The target is the SlyX protein from unclassified Gammaproteobacteria.

Target sequence: MDQVIVDLQERLAHQEAAIDEFTRQSLAQDERIAALIRRIDQLETQLRELSEQVGEAVEDAPPPHY

Starting minibinder sequence: MSEIEKLLKKLIELLKKRKKTKEKLKEINDKMIELEEDPDATDEAIEEVTKESEEFNSTFFEIQKEIVETQKLLEELVDQQ

Computed backbone of the complex, before any changes:
Amino acid sequence: MDQVIVDLQERLAHQEAAIDEFTRQSLAQDERIAALIRRIDQLETQLRELSEQVGEAVEDAPPPHY
Amino acid sequence: MSEIEKLLKKLIELLKKRKKTKEKLKEINDKMIELEEDPDATDEAIEEVTKESEEFNSTFFEIQKEIVETQKLLEELVDQQ
Repeated sequence: MDQVIVDLQERLAHQEAAIDEFTRQSLAQDERIAALIRRIDQLETQLRELSEQVGEAVEDAPPPHY
Repeated sequence: MSEIEKLLKKLIELLKKRKKTKEKLKEINDKMIELEEDPDATDEAIEEVTKESEEFNSTFFEIQKEIVETQKLLEELVDQQ
């Protein structure tokens, strides 16, 4: 009985520590994912600006001469 | 952009699994507290909840690995742009 209770208390302490470490790791992962999403948004903006510049150049281009 | 989209969808699914697994670990922790406070708790009940806790800890660790791997693939694709 005493050994079983001591083993449960030890396991409970380990489980609480594991949950805390998992929470800390999850927060770090979420920060990295948020930064990655911001970089993807920056790439989308850059592509959109380039697409607009191409569209302006095409409008000014004369037709191919045959 | 289709490959980035696929990896983002995979990441969303992994984050949902991570949340569910964390909720399960908290439920198991609550069961362990209840057994600690229960004067009628059997050795078998305590061993059962301990085994369940170990299984879900392993599950969470595997999900963490998959999230890191998926994130690294996304970073590689983004860095190539």

Every structure and binding outcome here comes from computation, not from experiment.

## Variant 1

Together, L15M, L25D and Q64L underperform the starting design in silico. Binder Met15 keeps the leucine's contact with target Ile33, but Asp25 gives up target Ile19 and Phe22. Leu64 trades hydrogen bonds to target Gln25 and Gln29 for packing against Phe22, and the binder shifts. A carboxylate facing a hydrophobic patch is a likely cost, though the edits cannot be separated.

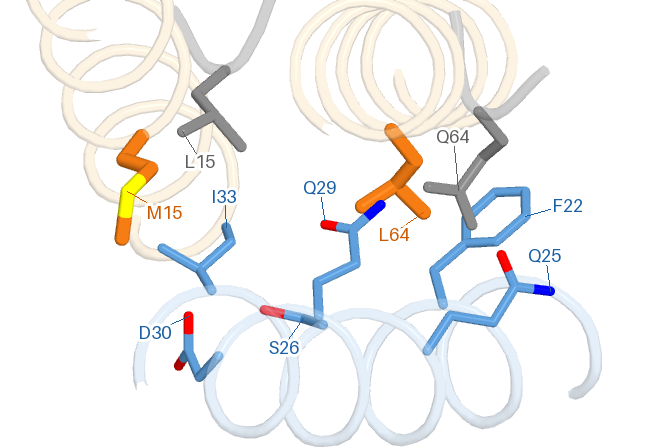
Q64L and L15M near target Phe22, Gln25, Gln29 and Ile33, with old side chains gray, new ones orange and target residues blue. Dashes in these pictures mark polar contacts in a single prediction; only those that persist from model to model count as bonds in the text.

## Variant 2

L11Y, M32S and N57T bring a large predicted loss. In the starting binder, Leu11 meets target Ile33, Met32 covers target Leu8, Arg11 and Leu12, and Asn57 hydrogen-bonds to target Gln15. The variant cannot be placed reliably on the target, so its new contacts are unknown.

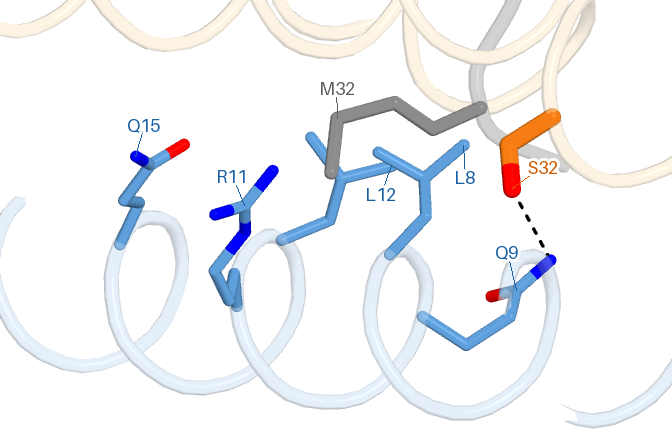
M32S with target Leu8, Arg11 and Leu12.

## Variant 3

M32I alone is predicted to be severely damaging. Where methionine spans target Leu8, Arg11 and Leu12, isoleucine reaches only Leu12, and binder Asp43 also leaves target Val4. Hydrophobicity seems insufficient here: the site probably needs the reach of a flexible, unbranched chain.

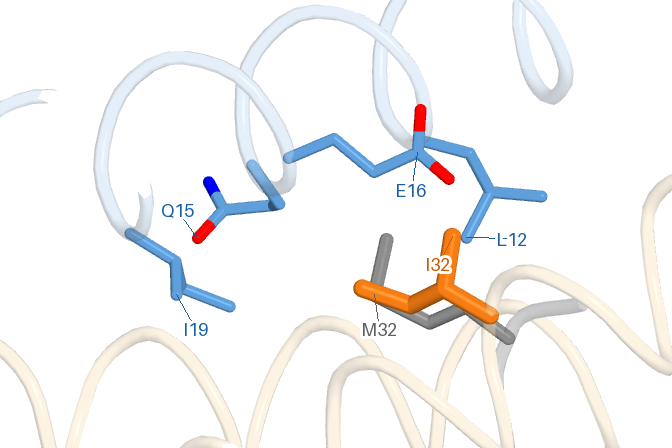
M32I near target Leu12, Gln15, Glu16 and Ile19, with the old binder overlaid on the new pose.

## Variant 4

K6I, N29H and F60L are predicted to be tolerated, leaving the starting design as the running best. Binder position 6 stays out of contact. His29 keeps the asparagine's packing against target Ile19, adds Leu12 and hydrogen-bonds to Glu16. Leu60 still meets target Phe22, but binder Leu25 loses its packing, so opposing effects may be cancelling.

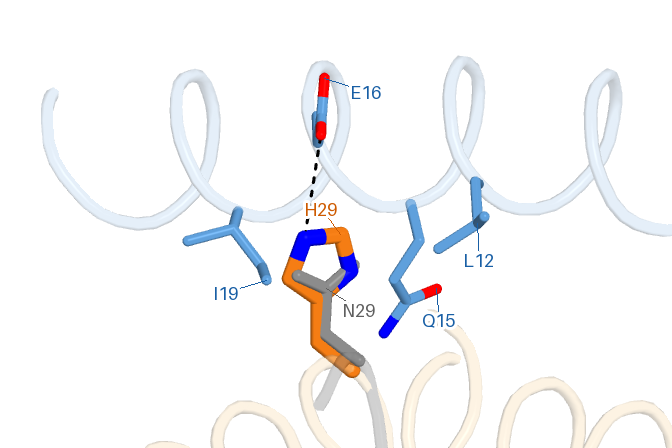
N29H among target Leu12, Gln15, Glu16 and Ile19.

## Variant 5

N57L makes little difference in silico and is not kept. The hydrogen bond to target Gln15 gives way to packing against target Ala18, while binder Ile4 picks up target Ile40. That bond appears replaceable, at least when other contacts compensate.

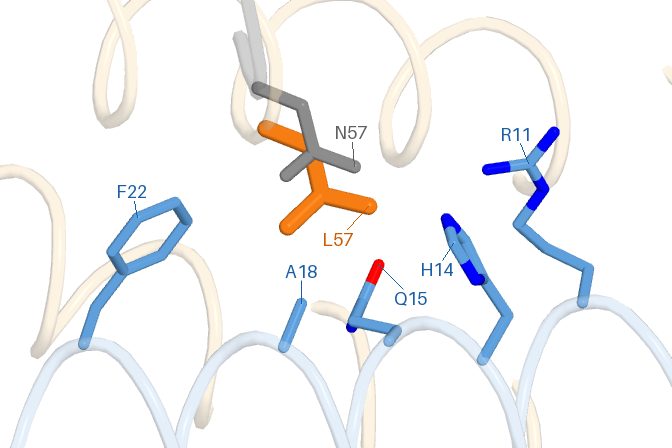
N57L beside target Gln15, Ala18 and Phe22.

## Variant 6

By itself, F60L gives a predicted loss. Leucine still touches target Phe22, but its neighbours rearrange: binder Arg18, Lys22 and Gln64 move against that ring, Leu25 leaves it, and Arg18 loses its hydrogen bond to target Gln29. The larger phenylalanine may keep this cluster organized.

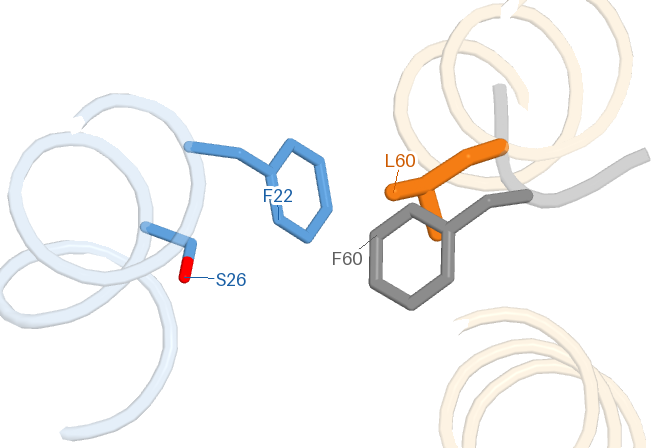
F60L with target Phe22 and Ser26.

## Variant 7

N29H alone outperforms the starting design in silico and becomes the running best. Asparagine packs only against target Ile19, whereas the imidazole also covers Gln15 and Glu16 and hydrogen-bonds to the latter. Binder Glu36 gains target Leu8 and Leu12, although some nearby contacts lapse. Broader coverage plausibly explains the gain, which may have offset F60L in variant 4.

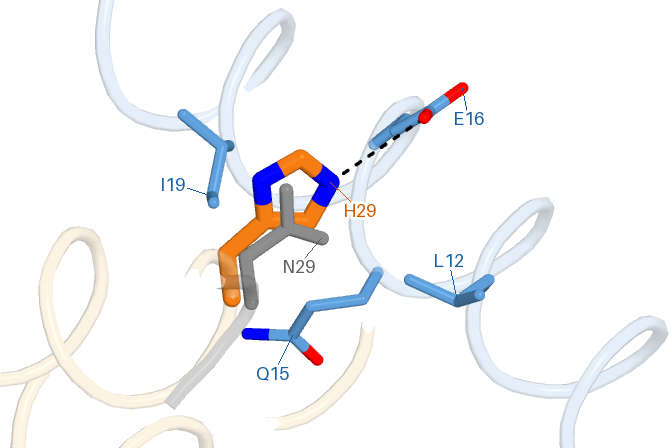
N29H facing target Gln15, Glu16 and Ile19.

## Variant 8

L15V, R18G and E75K are predicted to be very damaging. Gly18 removes the arginine's packing against target Ser26, its hydrogen bond to Gln29 and its salt bridge to Asp30. Binder Val15 only grazes target Ile33, and Lys75 keeps target Leu36 but forfeits the salt bridge to Arg32. The pose moves. Lost charge pairs and glycine's poor helix propensity could both contribute.

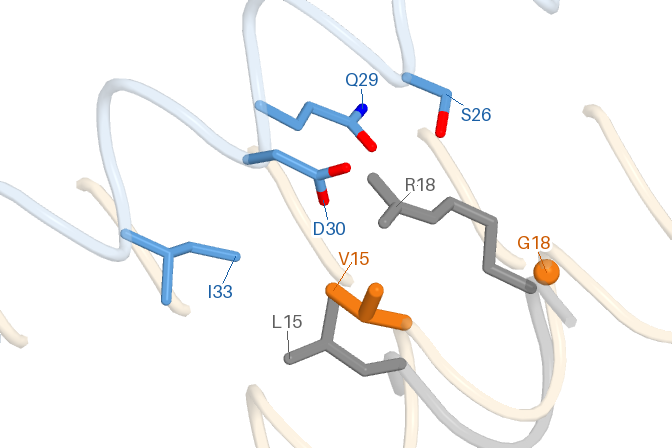
R18G and L15V opposite target Ser26, Gln29, Asp30 and Ile33.

## Variant 9

With L11A, S53N and Q64M, the prediction is essentially unchanged, and the running best stands. Binder Ala11 no longer reaches target Ile33, while Asn53 finds target Arg11. Met64 lies against target Gln25 and Gln29, losing a side-chain hydrogen bond but retaining the backbone one. New packing may balance these losses.

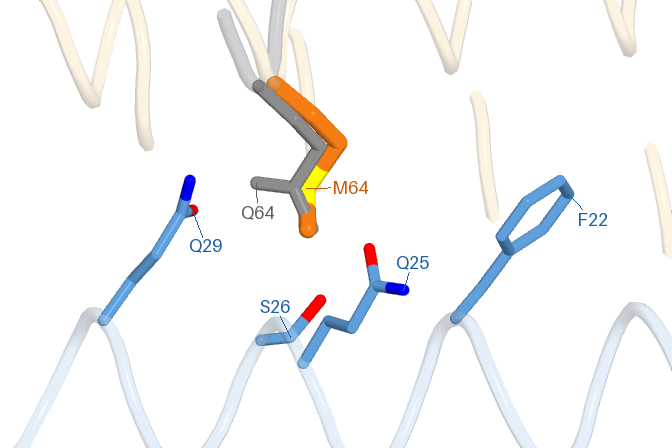
Q64M near target Phe22, Gln25, Ser26 and Gln29.

## Variant 10

The combination L11M, E36Q and L74M underperforms in silico. The methionines preserve the leucines' contacts with target Ile33 and Leu36, although binder Leu15 loses Ile33. Binder Gln36 stays on target Leu8 and Leu12 but neither packs against nor hydrogen-bonds to Gln9. A carboxylate may be the better partner for that amide, but this edit is not isolated.

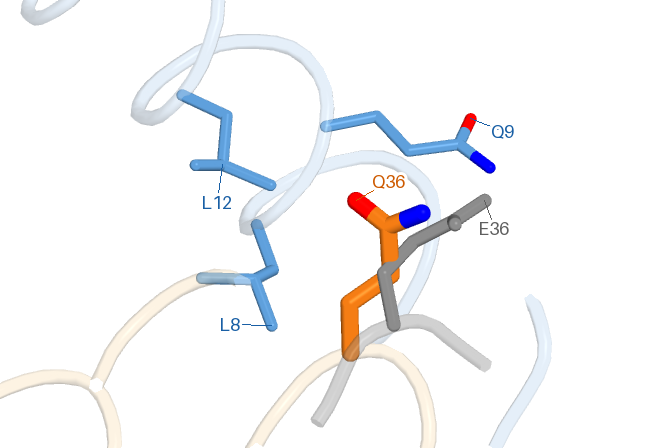
E36Q with target Leu8, Gln9 and Leu12.

## Variant 11

A large predicted loss follows R18W, H29K and E75Q. The edits remove the binder side chains that form salt bridges with target Asp30 and Arg32, along with the ring that sits against target Glu16 and Ile19. The modelled complex is too uncertain to show what the replacements do.

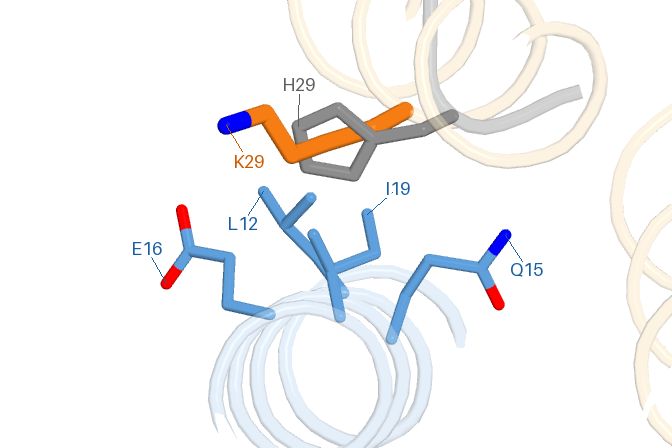
H29K with target Gln15, Glu16 and Ile19.

## Variant 12

N57T is predicted to be damaging. Threonine touches target Phe22 and drops the hydrogen bond to target Gln15, which binder Ser53 takes up. Since leucine loses that bond without penalty in variant 5, the contacts alone do not explain this result. Threonine's β-branching may suit the helix poorly.

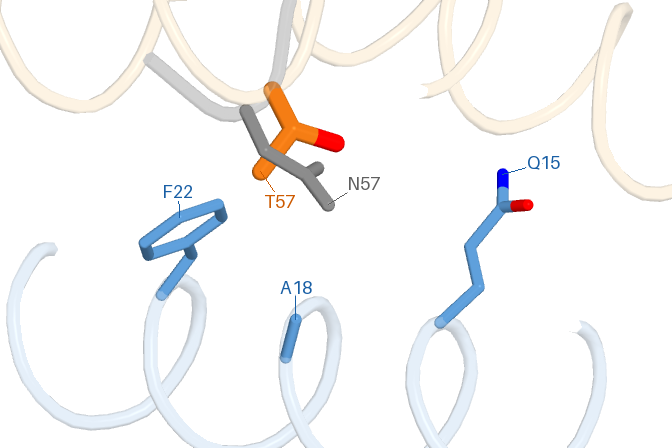
N57T beside target Gln15, Ala18 and Phe22.

## Variant 13

D43V underperforms by a wide margin in silico. Its contact moves from target Val4 to Ile5. Further along, binder His29 loses target Ile19 and its bond to Glu16, Met32 leaves target Arg11, and binder Glu36 approaches the like-charged target Glu16. The valine seems to favor a different alignment of the helices, at the expense of their neighbouring contacts.

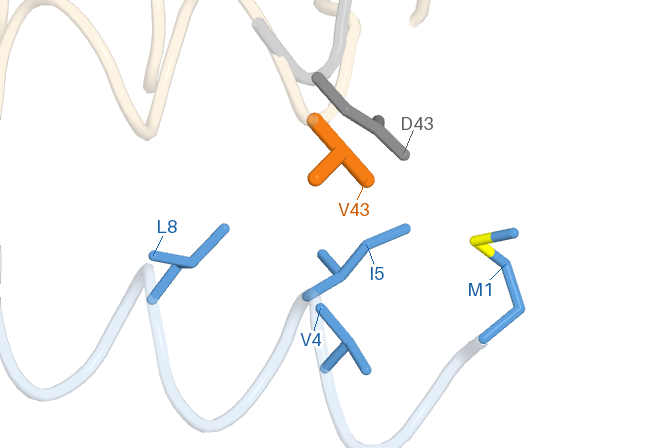
D43V near target Val4, Ile5 and Leu8, with the old binder superimposed on the new pose.

## Variant 14

T50M, V68N and L74I yield a predicted gain, and all three join the running best. Binder Met50 extends the threonine's contact with target Arg11 to Asp7 and Leu8. Asn68 hydrogen-bonds to target Gln29 and Arg32, where valine only brushed Gln29, and Ile74 keeps target Leu36. Longer reach and better polar pairing could each help. The gain comes despite losing binder His29's bond to target Glu16 and Glu75's salt bridge to target Arg32.

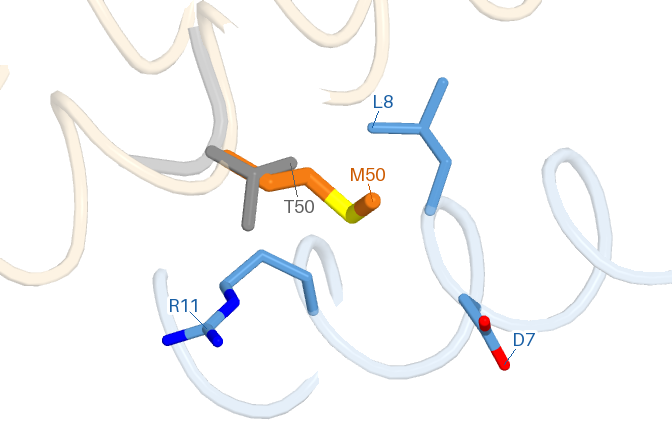
T50M opposite target Asp7, Leu8 and Arg11.

## Variant 15

E36D, E47N and Q71V are predicted to be advantageous and are carried forward. Binder Asp36 retains packing against target Leu8, Gln9 and Leu12 and the hydrogen bond to Gln9, while position 47 remains marginal to target Val4. Val71 adds target Ile33 to the glutamine's contact with Arg32. That arginine regains its salt bridge to binder Glu75 and releases Asn68. Extra hydrophobic packing is a reasonable explanation, though no single edit can be credited.

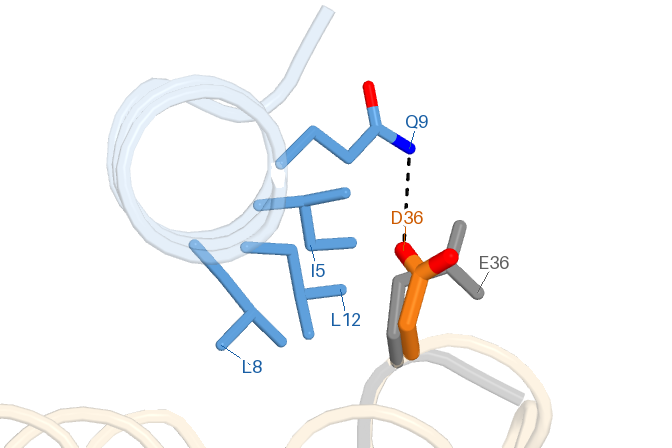
E36D among target Ile5, Leu8, Gln9 and Leu12.

## Variant 16

I33K, E54D and L77I come out level in silico and are not adopted. Binder Lys33 rests against target Leu12, which isoleucine only skimmed. Asp54 preserves the salt bridge to target Arg11, suggesting that either acid serves, and binder position 77 remains off the interface.

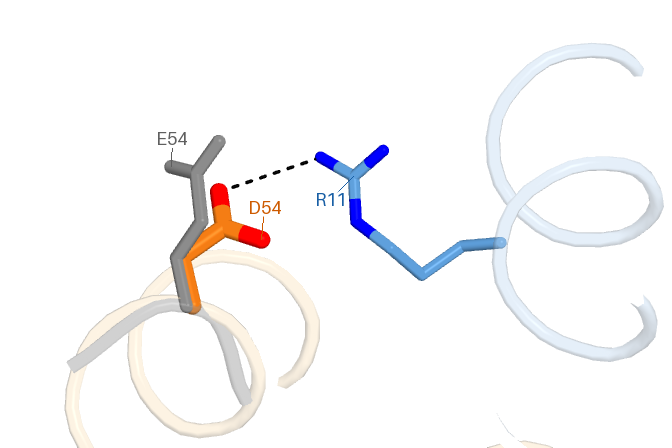
E54D beside target Arg11.

## Variant 17

I33F is predicted to be tolerated, without displacing the running best. The ring makes only glancing contact with target Leu12, as isoleucine does, while binder His29 picks up target Gln15. Position 33 seems too peripheral to profit from extra bulk.

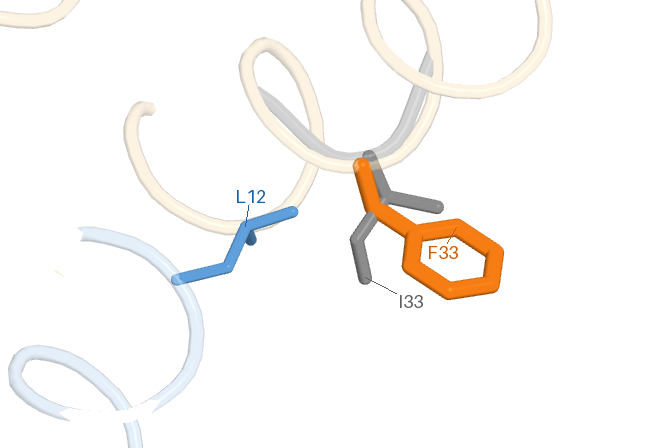
I33F next to target Leu12.

## Variant 18

I33V, K72A and Q81L produce neither a predicted gain nor a loss, and are set aside. Binder positions 33 and 72 remain at the fringes of target Leu12 and Arg32. Leu81 touches target Leu43 just as glutamine does, so the added hydrophobicity finds no new partner.

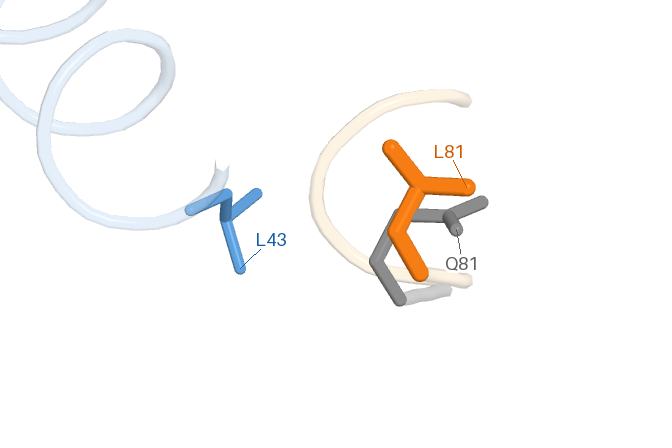
Q81L with target Leu43.

## Variant 19

F60L, I67V and N68I underperform the running best in silico. The smaller Leu60 and Val67 still meet target Phe22 and Gln29, respectively, but Ile68 cannot make the asparagine's hydrogen bond to Gln29. Binder Arg18 also loses its bond to the backbone of target Ser26. Because F60L is costly alone in variant 6, the other edits' share is uncertain.

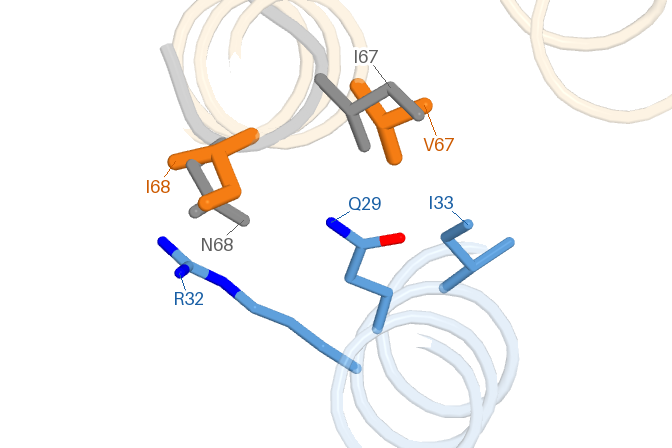
I67V and N68I near target Gln29, Arg32 and Ile33.

## The overall best

Variant 15 is the best design, carrying N29H, E36D, E47N, T50M, V68N, Q71V and L74I. It far outperforms the starting design in silico, and its interface is modelled with confidence.

Final sequence: MSEIEKLLKKLIELLKKRKKTKEKLKEIHDKMIELDEDPDATDEAINEVMKESEEFNSTFFEIQKEINETVKLIEELVDQQ

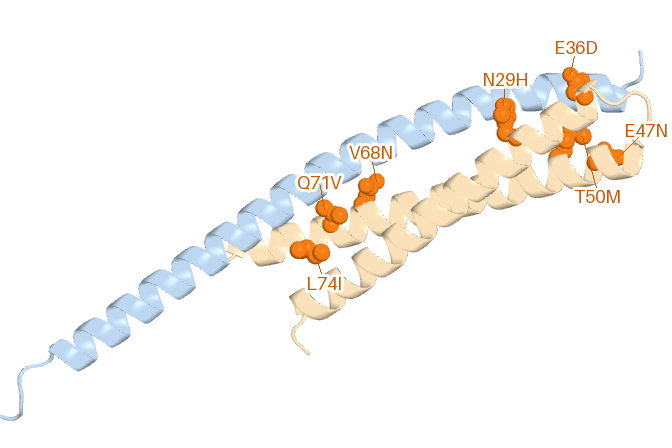
The whole final complex, with the target pale blue, the binder pale orange and side chains that differ from the start as orange spheres.

## What this target wants

The predictions favor two binder helices that follow the target's hydrophobic stripe and pair with the polar residues along it. Around target Leu8, Arg11 and Leu12, they favor long, flexible side chains: methionine at binder position 32 and, less certainly, at 50. Carboxylates at binder positions 36 and 54 suit target Gln9 and Arg11.

In the middle, single edits support histidine at binder position 29, against target Glu16 and Ile19, and phenylalanine at 60, against target Phe22. The histidine's packing persists even when its hydrogen bond does not. Grouped edits suggest keeping binder Leu25 for target Phe22, Arg18 for target Gln29 and Asp30, Asn68 for target Gln29, and Glu75 for target Arg32. Aliphatic binder residues at 15, 71, 74 and 78 cover target Ile33, Leu36 and Ile40.

The predictions argue against isoleucine at binder position 32, valine at 43, threonine at 57 and leucine at 60, and more tentatively against an acid at 25 or removing the charge pairs at 18 and 75. Peripheral binder positions such as 33, 72 and 81 accept substitutions, but offer little predicted benefit.